A binder for this site on 4-oxalocrotonate tautomerase has to grip a surface made largely of loops, where nonpolar rings lie among charged side chains and exposed backbone groups. The problem is to cover the greasy patches while giving the polar atoms partners in place of water.

Target sequence: MPLARISVSHDTTDAALRAISDTVYEAMISVANVPLNDKFQILSRHAKGELIYPENGFLGVTYSDNIVFIQITWNAGRTAEIKKAFYRAVVDGIHTRSGLRKEDIIINLVEVQRENWSFGNGEMAFPPT

Starting minibinder, 77 residues: QTLGENINYQALSDDELLELARAVRRELREKRRYLEENPGRSGDPRRHRYRYDVYFYENAALPQTARILEERRRARQ

Structure prediction before any mutation:
């Protein structure tokens, strides 16, 4: 049920982008209790100057032009412990598989209610109880 | 309502995982039976809930429980 929006620089290789996509999905399955085959992703490459970040860093982290934004919309209800484990699994997996710096991987979770999803035909996929 | 939703499976003991799996399998059988006996009823809120529960049990709760138990068994070697 999650929707992932993954924004990378235009210079990102196909292999690195696949590594990011696969890692996000696998972490959703192994850590975040997402059902198997529940995979919805938007992958977007951006030209120079279209991925913007604080030039002098933020909260002690310094970024590069290899910055990656991962925004995930998913249903509310997961604990902070699950979210922490998810951030770690995504960042470690992307680093291991692609060599991207851990500092350059930004994750934002947008929590929604179950009724906020339509997966086609204009139908509410999961009505409230 | 939906067994095993929004819990940390890694925090459960082996016995707790086995107990959860048994409860999930029981509910899966009951809910699948309802869906088989009540086909094609558009707009039925119970059908919508049970379709989600069956999907979650088959694709998340049972596979995750099995995966964690297997990982723990291997780690004891």
């Amino acid at each position: 049920m999650p929707l992932a929006r993954i924004s990378v620089s235009h210079d990102t290789t196909d292999a690195a982008l696949r590594a990011i996509s696969d890692t996000v999905y696998e972490a959703m399955i192994s850590v975040a209790n997402v059902p198997l085959n529940d995979k919805f992703q938007i992958l977007s490459r951006h030209a120079k100057g279209e991925l913007i970040y604080p030039e002098n860093g933020f909260l002690g982290v310094t970024y590069s032009d290899n910055i990656v934004f991962i925004q995930i919309t998913w249903n509310a209800g997961r604990t902070a412990e699950i979210k922490k484990a998810f951030y770690r699994a995504v960042v470690d997996g992307i680093h291991t598989r692609s060599g991207l710096r851990k500092e350059d991987i930004i994750i934002n979770l947008v929590e929604v209610q179950r009724e906020n999803w339509s997966f086609g035909n204009g139908e509410m996929a999961f009505p409230p109880t | 309502q939906t067994l095993g939703e929004n819990i940390n499976y890694q925090a459960l003991s082996d016995d707790e995982l086995l107990e959860l799996a048994r409860a999930v399998r029981r509910e899966l059988r009951e809910k699948r039976r309802y869906l088989e006996e009540n086909p094609g009823r558009s707009g039925d809120p119970r059908r919508h809930r049970y379709r989600y529960d069956v999907y979650f049990y088959e694709n998340a709760a049972l596979p995750q429980t099995a995966r964690i138990l297997e990982e723990r068994r291997r780690a004891r070697q």

All structures here are modeled, and every effect on binding is an estimate that no experiment has checked. Each mutant is made from the running best, initially the starting design, and compared with it.

## N59E

Asn59, in the binder's second helix, rests against target Pro35 and shares a backbone-to-backbone hydrogen bond with target Leu36. What N59E produces is weaker predicted binding. The mutant has no reliable modeled placement; a longer, charged side chain may fit poorly where the backbones meet.

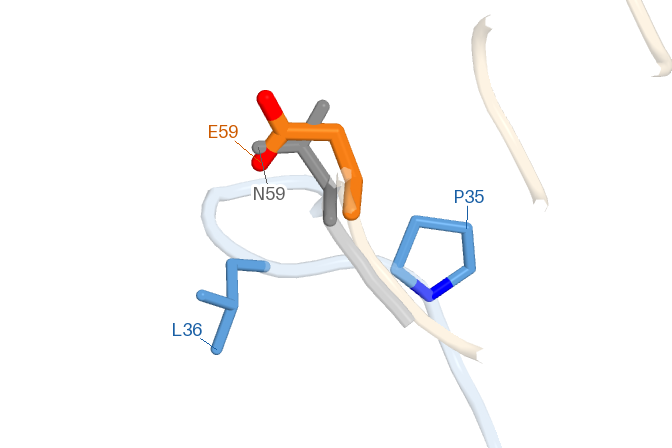
N59E beside target Pro35 and Leu36, with the old side chain gray, the new one orange and target residues blue. Here and below, any dashes link polar atoms that lie close in one sampled model; the description keeps to bonds found in a majority of the models.

## Y55T, F56W, N59S and R67S

In helix 2, binder Tyr55 and Asn59 contact target Pro35, Asn59 also bonds to Leu36, Phe56 grazes target Asn33 and Pro35, and Arg67 meets target Ser30. Were the binder to take on all four changes, the expected result would be weaker binding. No dependable complex emerges, and the blame cannot be assigned to one change.

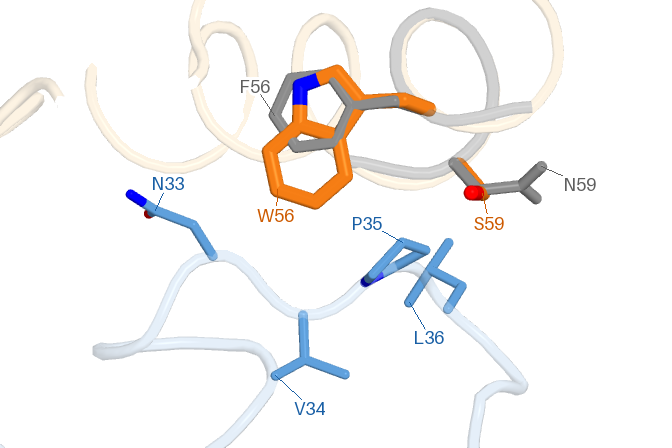
F56W and N59S, overlaid on the earlier design's pose, with target Asn33, Val34, Pro35 and Leu36.

## R49E

Binder Arg49, in helix 2, lies against target Thr129. Bottom line on R49E: predicted binding is essentially unaffected. Glutamate keeps that contact, and binder Phe56 settles against target Asn33. Charge seems to matter little here, and Arg49 stays.

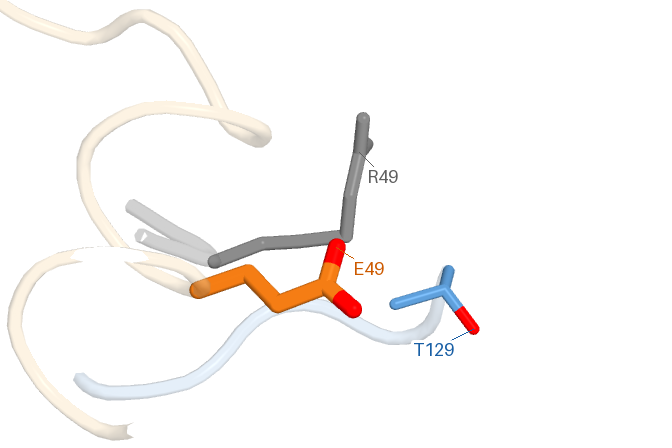
R49E beside target Thr129.

## A60Q

Binder Ala60, in helix 2, sits against target Pro35. Taken alone, the A60Q mutant is predicted to bind less tightly than the running best. Its position on the target is uncertain, possibly because glutamine needs more room than a methyl group.

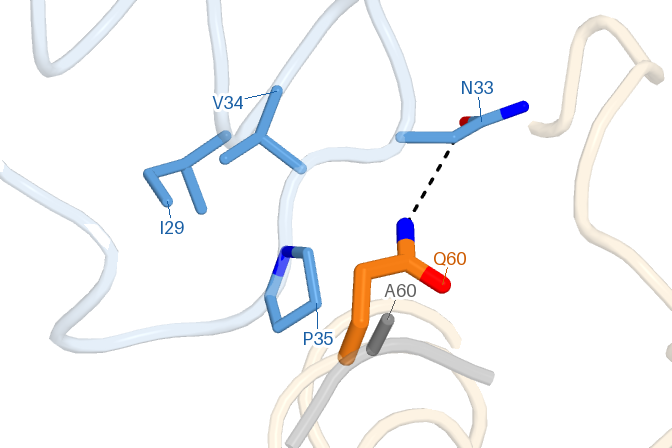
A60Q with target Ile29, Asn33, Val34 and Pro35.

## Q64M

Binder Gln64, in helix 2, hydrogen-bonds to target Asn33. The takeaway for Q64M: modeled binding holds about steady. Methionine leans on target Ser30 instead, and binder Glu5 gains a backbone hydrogen bond to Asn33, perhaps offsetting the lost bond. Gln64 stays.

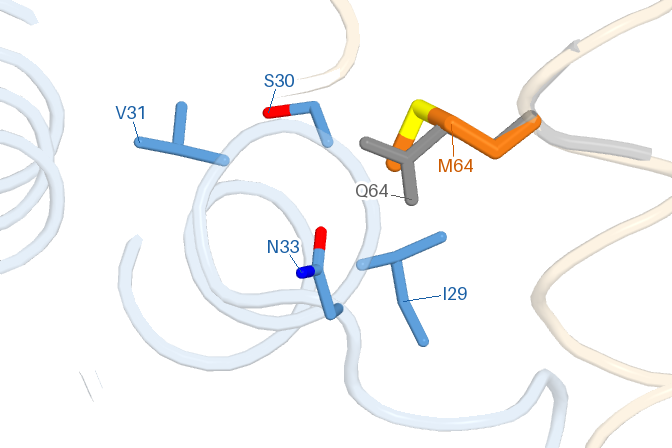
Q64M with target Ile29, Ser30, Val31 and Asn33.

## A60D

Aspartate replaces binder Ala60, the small helix residue touching target Pro35. What this produces is weaker computed binding. No trustworthy arrangement is found; both the added bulk and the cost of burying a carboxylate could contribute.

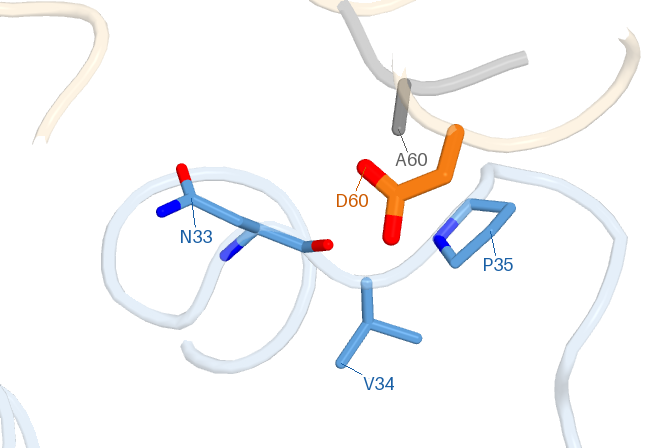
A60D with target Asn33, Val34 and Pro35.

## H48K

Binder His48, in helix 2, contacts target Pro127. Were the binder to take on H48K, predicted binding would improve. Lysine keeps that contact while adding a salt bridge to target Glu123 and a hydrogen bond to the backbone of target Met124. Binder Pro45 and Phe56 also gain contacts with target Pro127 and Pro35, respectively. Lysine probably suits the spot because its carbon chain packs while its amine reaches polar partners. H48K is carried forward.

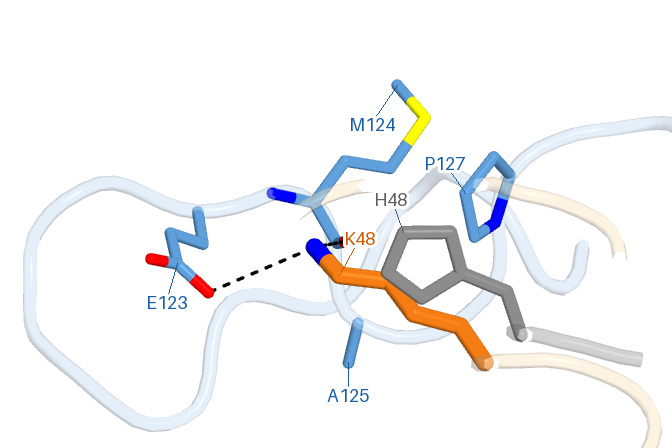
H48K with target Glu123, Met124, Ala125 and Pro127.

## T2Q, N6S, I7T and P45I

In the binder's N-terminal loop, Thr2 brushes target Arg114, Asn6 meets target Gly77, and Ile7 makes a backbone hydrogen bond to target Asn33. Pro45, in helix 2, touches target Pro127. Bottom line on these changes: much poorer predicted binding. The mutant cannot be placed reliably, so contacts do not reveal which change is responsible.

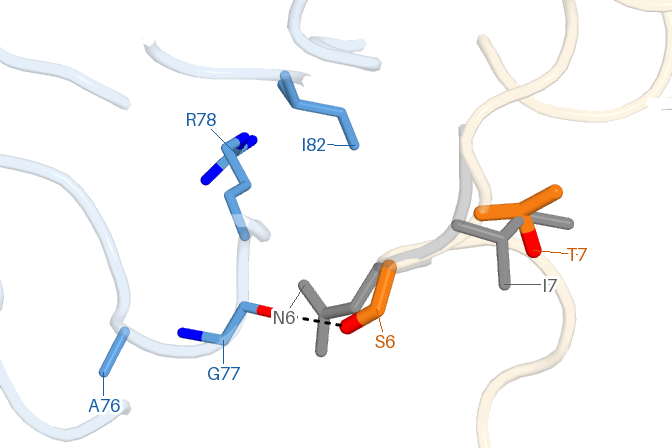
N6S and I7T with target Ala76, Gly77, Arg78 and Ile82.

## A60Y

This change puts an aromatic ring where binder Ala60 meets target Pro35. Taken alone, A60Y is expected to bind far less tightly than the running best. As with glutamine and aspartate, no convincing complex forms. The three differ chemically but all exceed alanine in size, which suggests crowding.

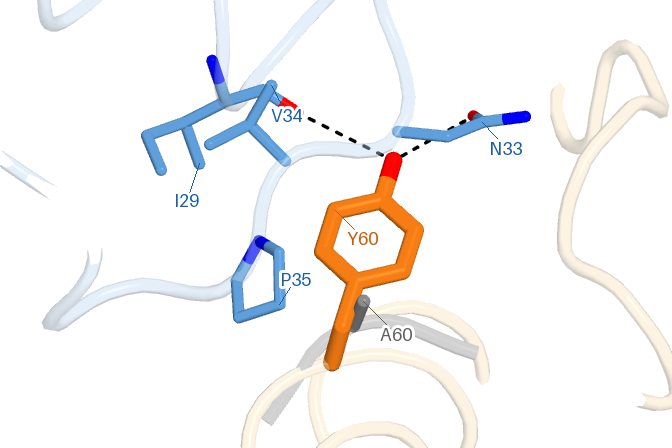
A60Y with target Ile29, Asn33, Val34 and Pro35.

## Q64R

Arginine replaces binder Gln64, a hydrogen-bond partner of target Asn33. The takeaway for Q64R: predicted binding deteriorates sharply. The model yields no settled pose. Since methionine is tolerated here, arginine's charge or greater size is a likelier cause than loss of the amide.

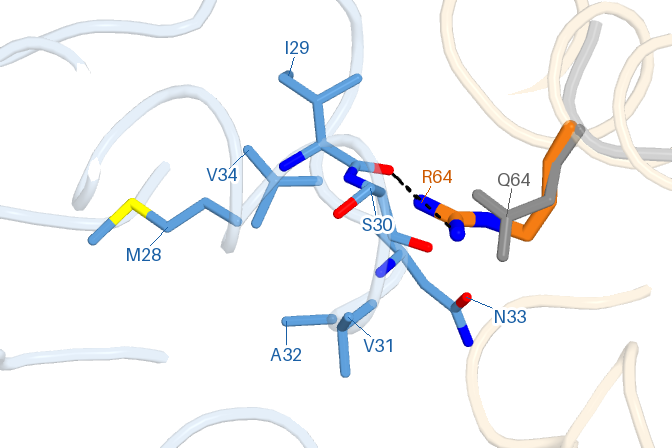
Q64R with the target stretch from Met28 to Val34.

## Y9N

Tyr9, in the binder's N-terminal loop, lies against target Asn33. What Y9N produces is weaker modeled binding. The new asparagine and the backbone of binder Gly4 hydrogen-bond to Asn33, but binder Ile7 and Gln64 lose their bonds to it. The new bonds apparently fail to repay the loss of the ring and the old network.

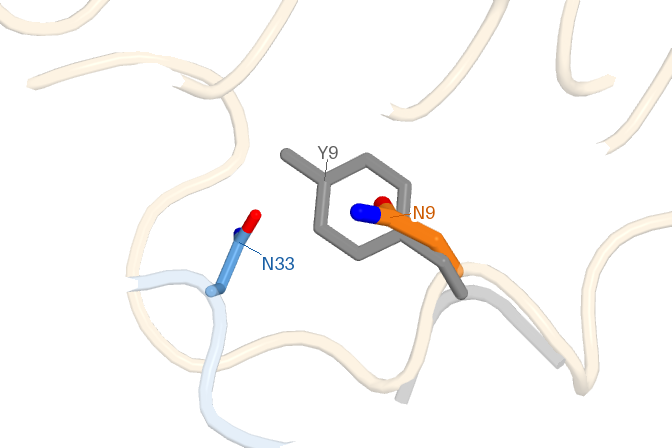
Y9N beside target Asn33.

## Y55H

In the running best, Tyr55 of helix 2 contacts target Pro35 and hydrogen-bonds to the backbone of target Leu36. Were the binder to take on Y55H, the predicted result would be better binding. Histidine retains the Pro35 contact and both touches and hydrogen-bonds to target Asp38. Its smaller polar ring plausibly serves proline and carboxylate at once. Y55H joins H48K.

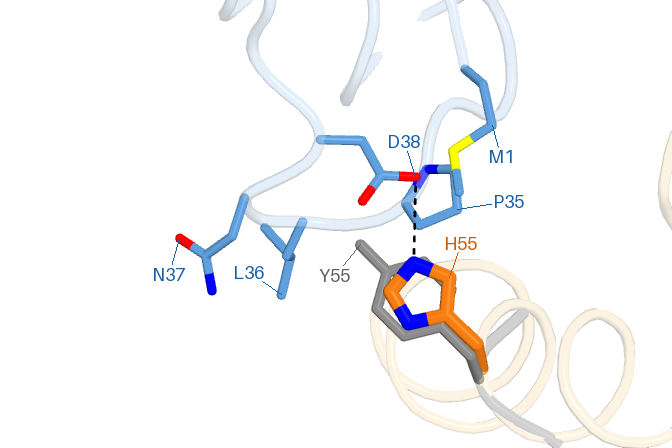
Y55H with target Met1, Pro35, Leu36, Asn37 and Asp38.

## Y9T

Threonine replaces the binder's loop residue Tyr9, which rests on target Asn33. Bottom line on Y9T: far poorer computed binding. Threonine makes no lasting target contact, and binder Glu5 and Gln64 lose hydrogen bonds to Asn33. Binder Gly4, Asn8 and Gln64 find new contacts with target Asn33, Ile82 and Ile29, respectively. Together with Y9N, this suggests that the ring helps organize the loop.

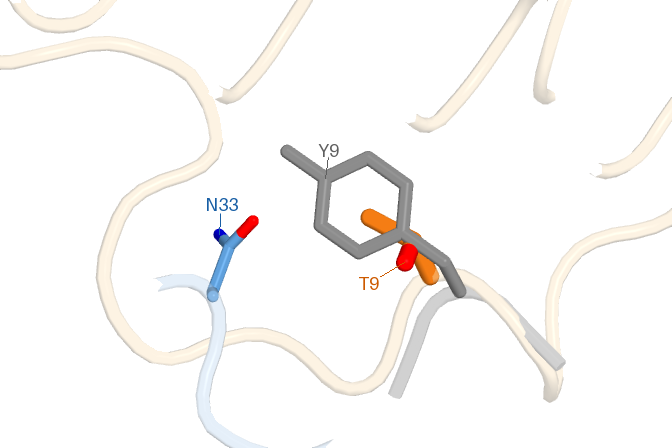
Y9T beside target Asn33.

## Q10H

Binder Gln10, in the same loop, has no persistent contact with the target. Taken alone, Q10H is predicted to bind more tightly than the running best. Histidine hydrogen-bonds to the backbone of target Ser30, as does binder Gln64, which gives up its bond to Asn33. Binder Asn8 also touches and hydrogen-bonds to target Glu81. The gain may come from anchoring the loop further, and Q10H is kept.

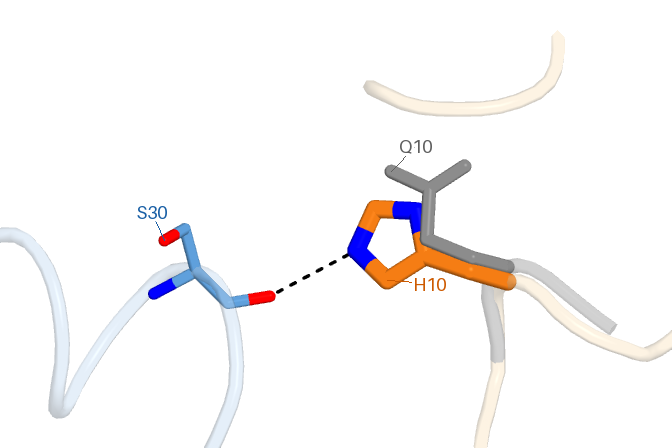
Q10H beside target Ser30.

## N8D, S42K, R47Y and T65I

In the binder's loops, Asn8 touches and bonds to target Glu81, while Ser42 skims target Glu123. Arg47 and Thr65, in helix 2, make no sustained target contact. The takeaway for this set: predicted binding improves. Asp8 only grazes target Ile82, and the other new residues have no stable target partner. Binder Tyr52 gains contact with target Arg114, while Lys48 loses its salt bridge. These contacts do not explain the gain, and no single change can be credited. All four are kept.

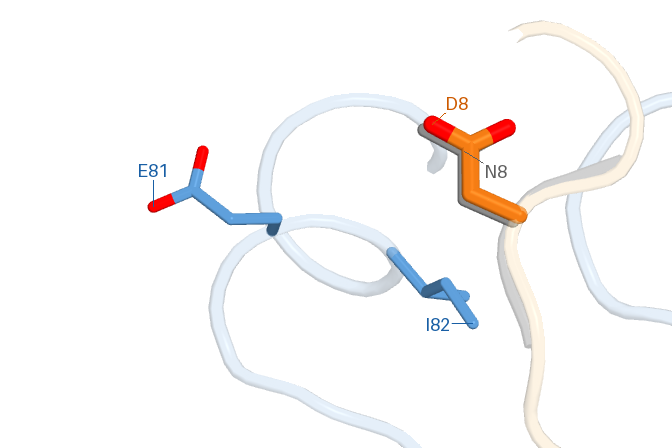
N8D with target Glu81 and Ile82.

## K48M

Binder Lys48, in helix 2, still contacts target Pro127 and hydrogen-bonds to the backbone of target Met124. What K48M produces is weaker predicted binding. Methionine preserves the packing but lacks the hydrogen bond, as does the original histidine, which points to the amine as the useful feature. Lys48 stays.

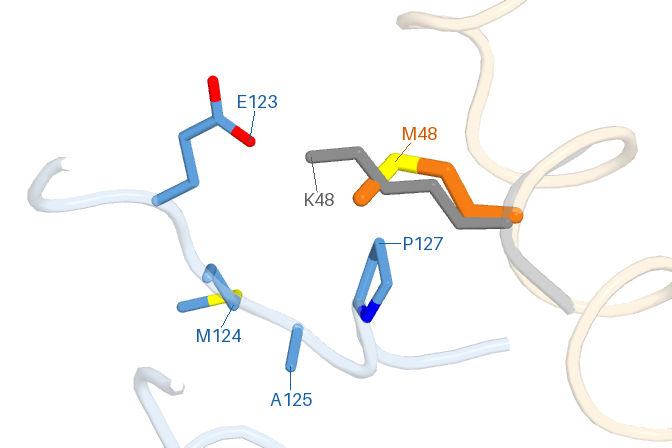
K48M with target Glu123, Met124, Ala125 and Pro127.

## What the target asks of a binder

The overall best design carries N8D, Q10H, S42K, R47Y, H48K, Y55H and T65I, and is predicted to bind far better than the start, with a confidently modeled interface.

Final sequence: QTLGENIDYHALSDDELLELARAVRRELREKRRYLEENPGRKGDPRYKRYRYDVHFYENAALPQIARILEERRRARQ

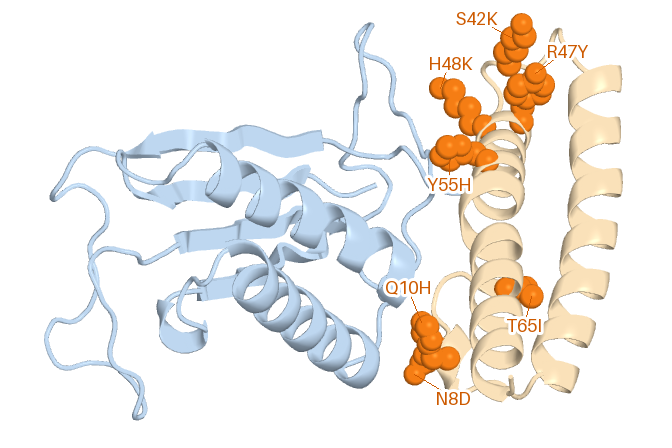
The whole final complex, with the target pale blue, the binder pale orange and side chains that differ from the start as orange spheres.

The predictions favor a helix fitted closely against target Pro35 and Leu36, with a tiny side chain at binder position 60, asparagine at 59, and histidine at 55 to reach target Asp38. At position 48 they favor lysine, which both lies on target Pro127 and bonds to the Met124 backbone. In the binder's loop, they favor the Tyr9 ring against target Asn33 and histidine at 10 for the Ser30 backbone. Binder Glu5 and Ile7 add backbone bonds to Asn33, and Glu5 pairs with target Arg114, though neither is tested alone.

Binder position 49 tolerates charge reversal, and 64 accepts methionine as well as glutamine. The changes to avoid, by these predictions, are larger residues at 60, glutamate at 59, arginine at 64, small polar replacements for Tyr9, and removal of the amine at 48.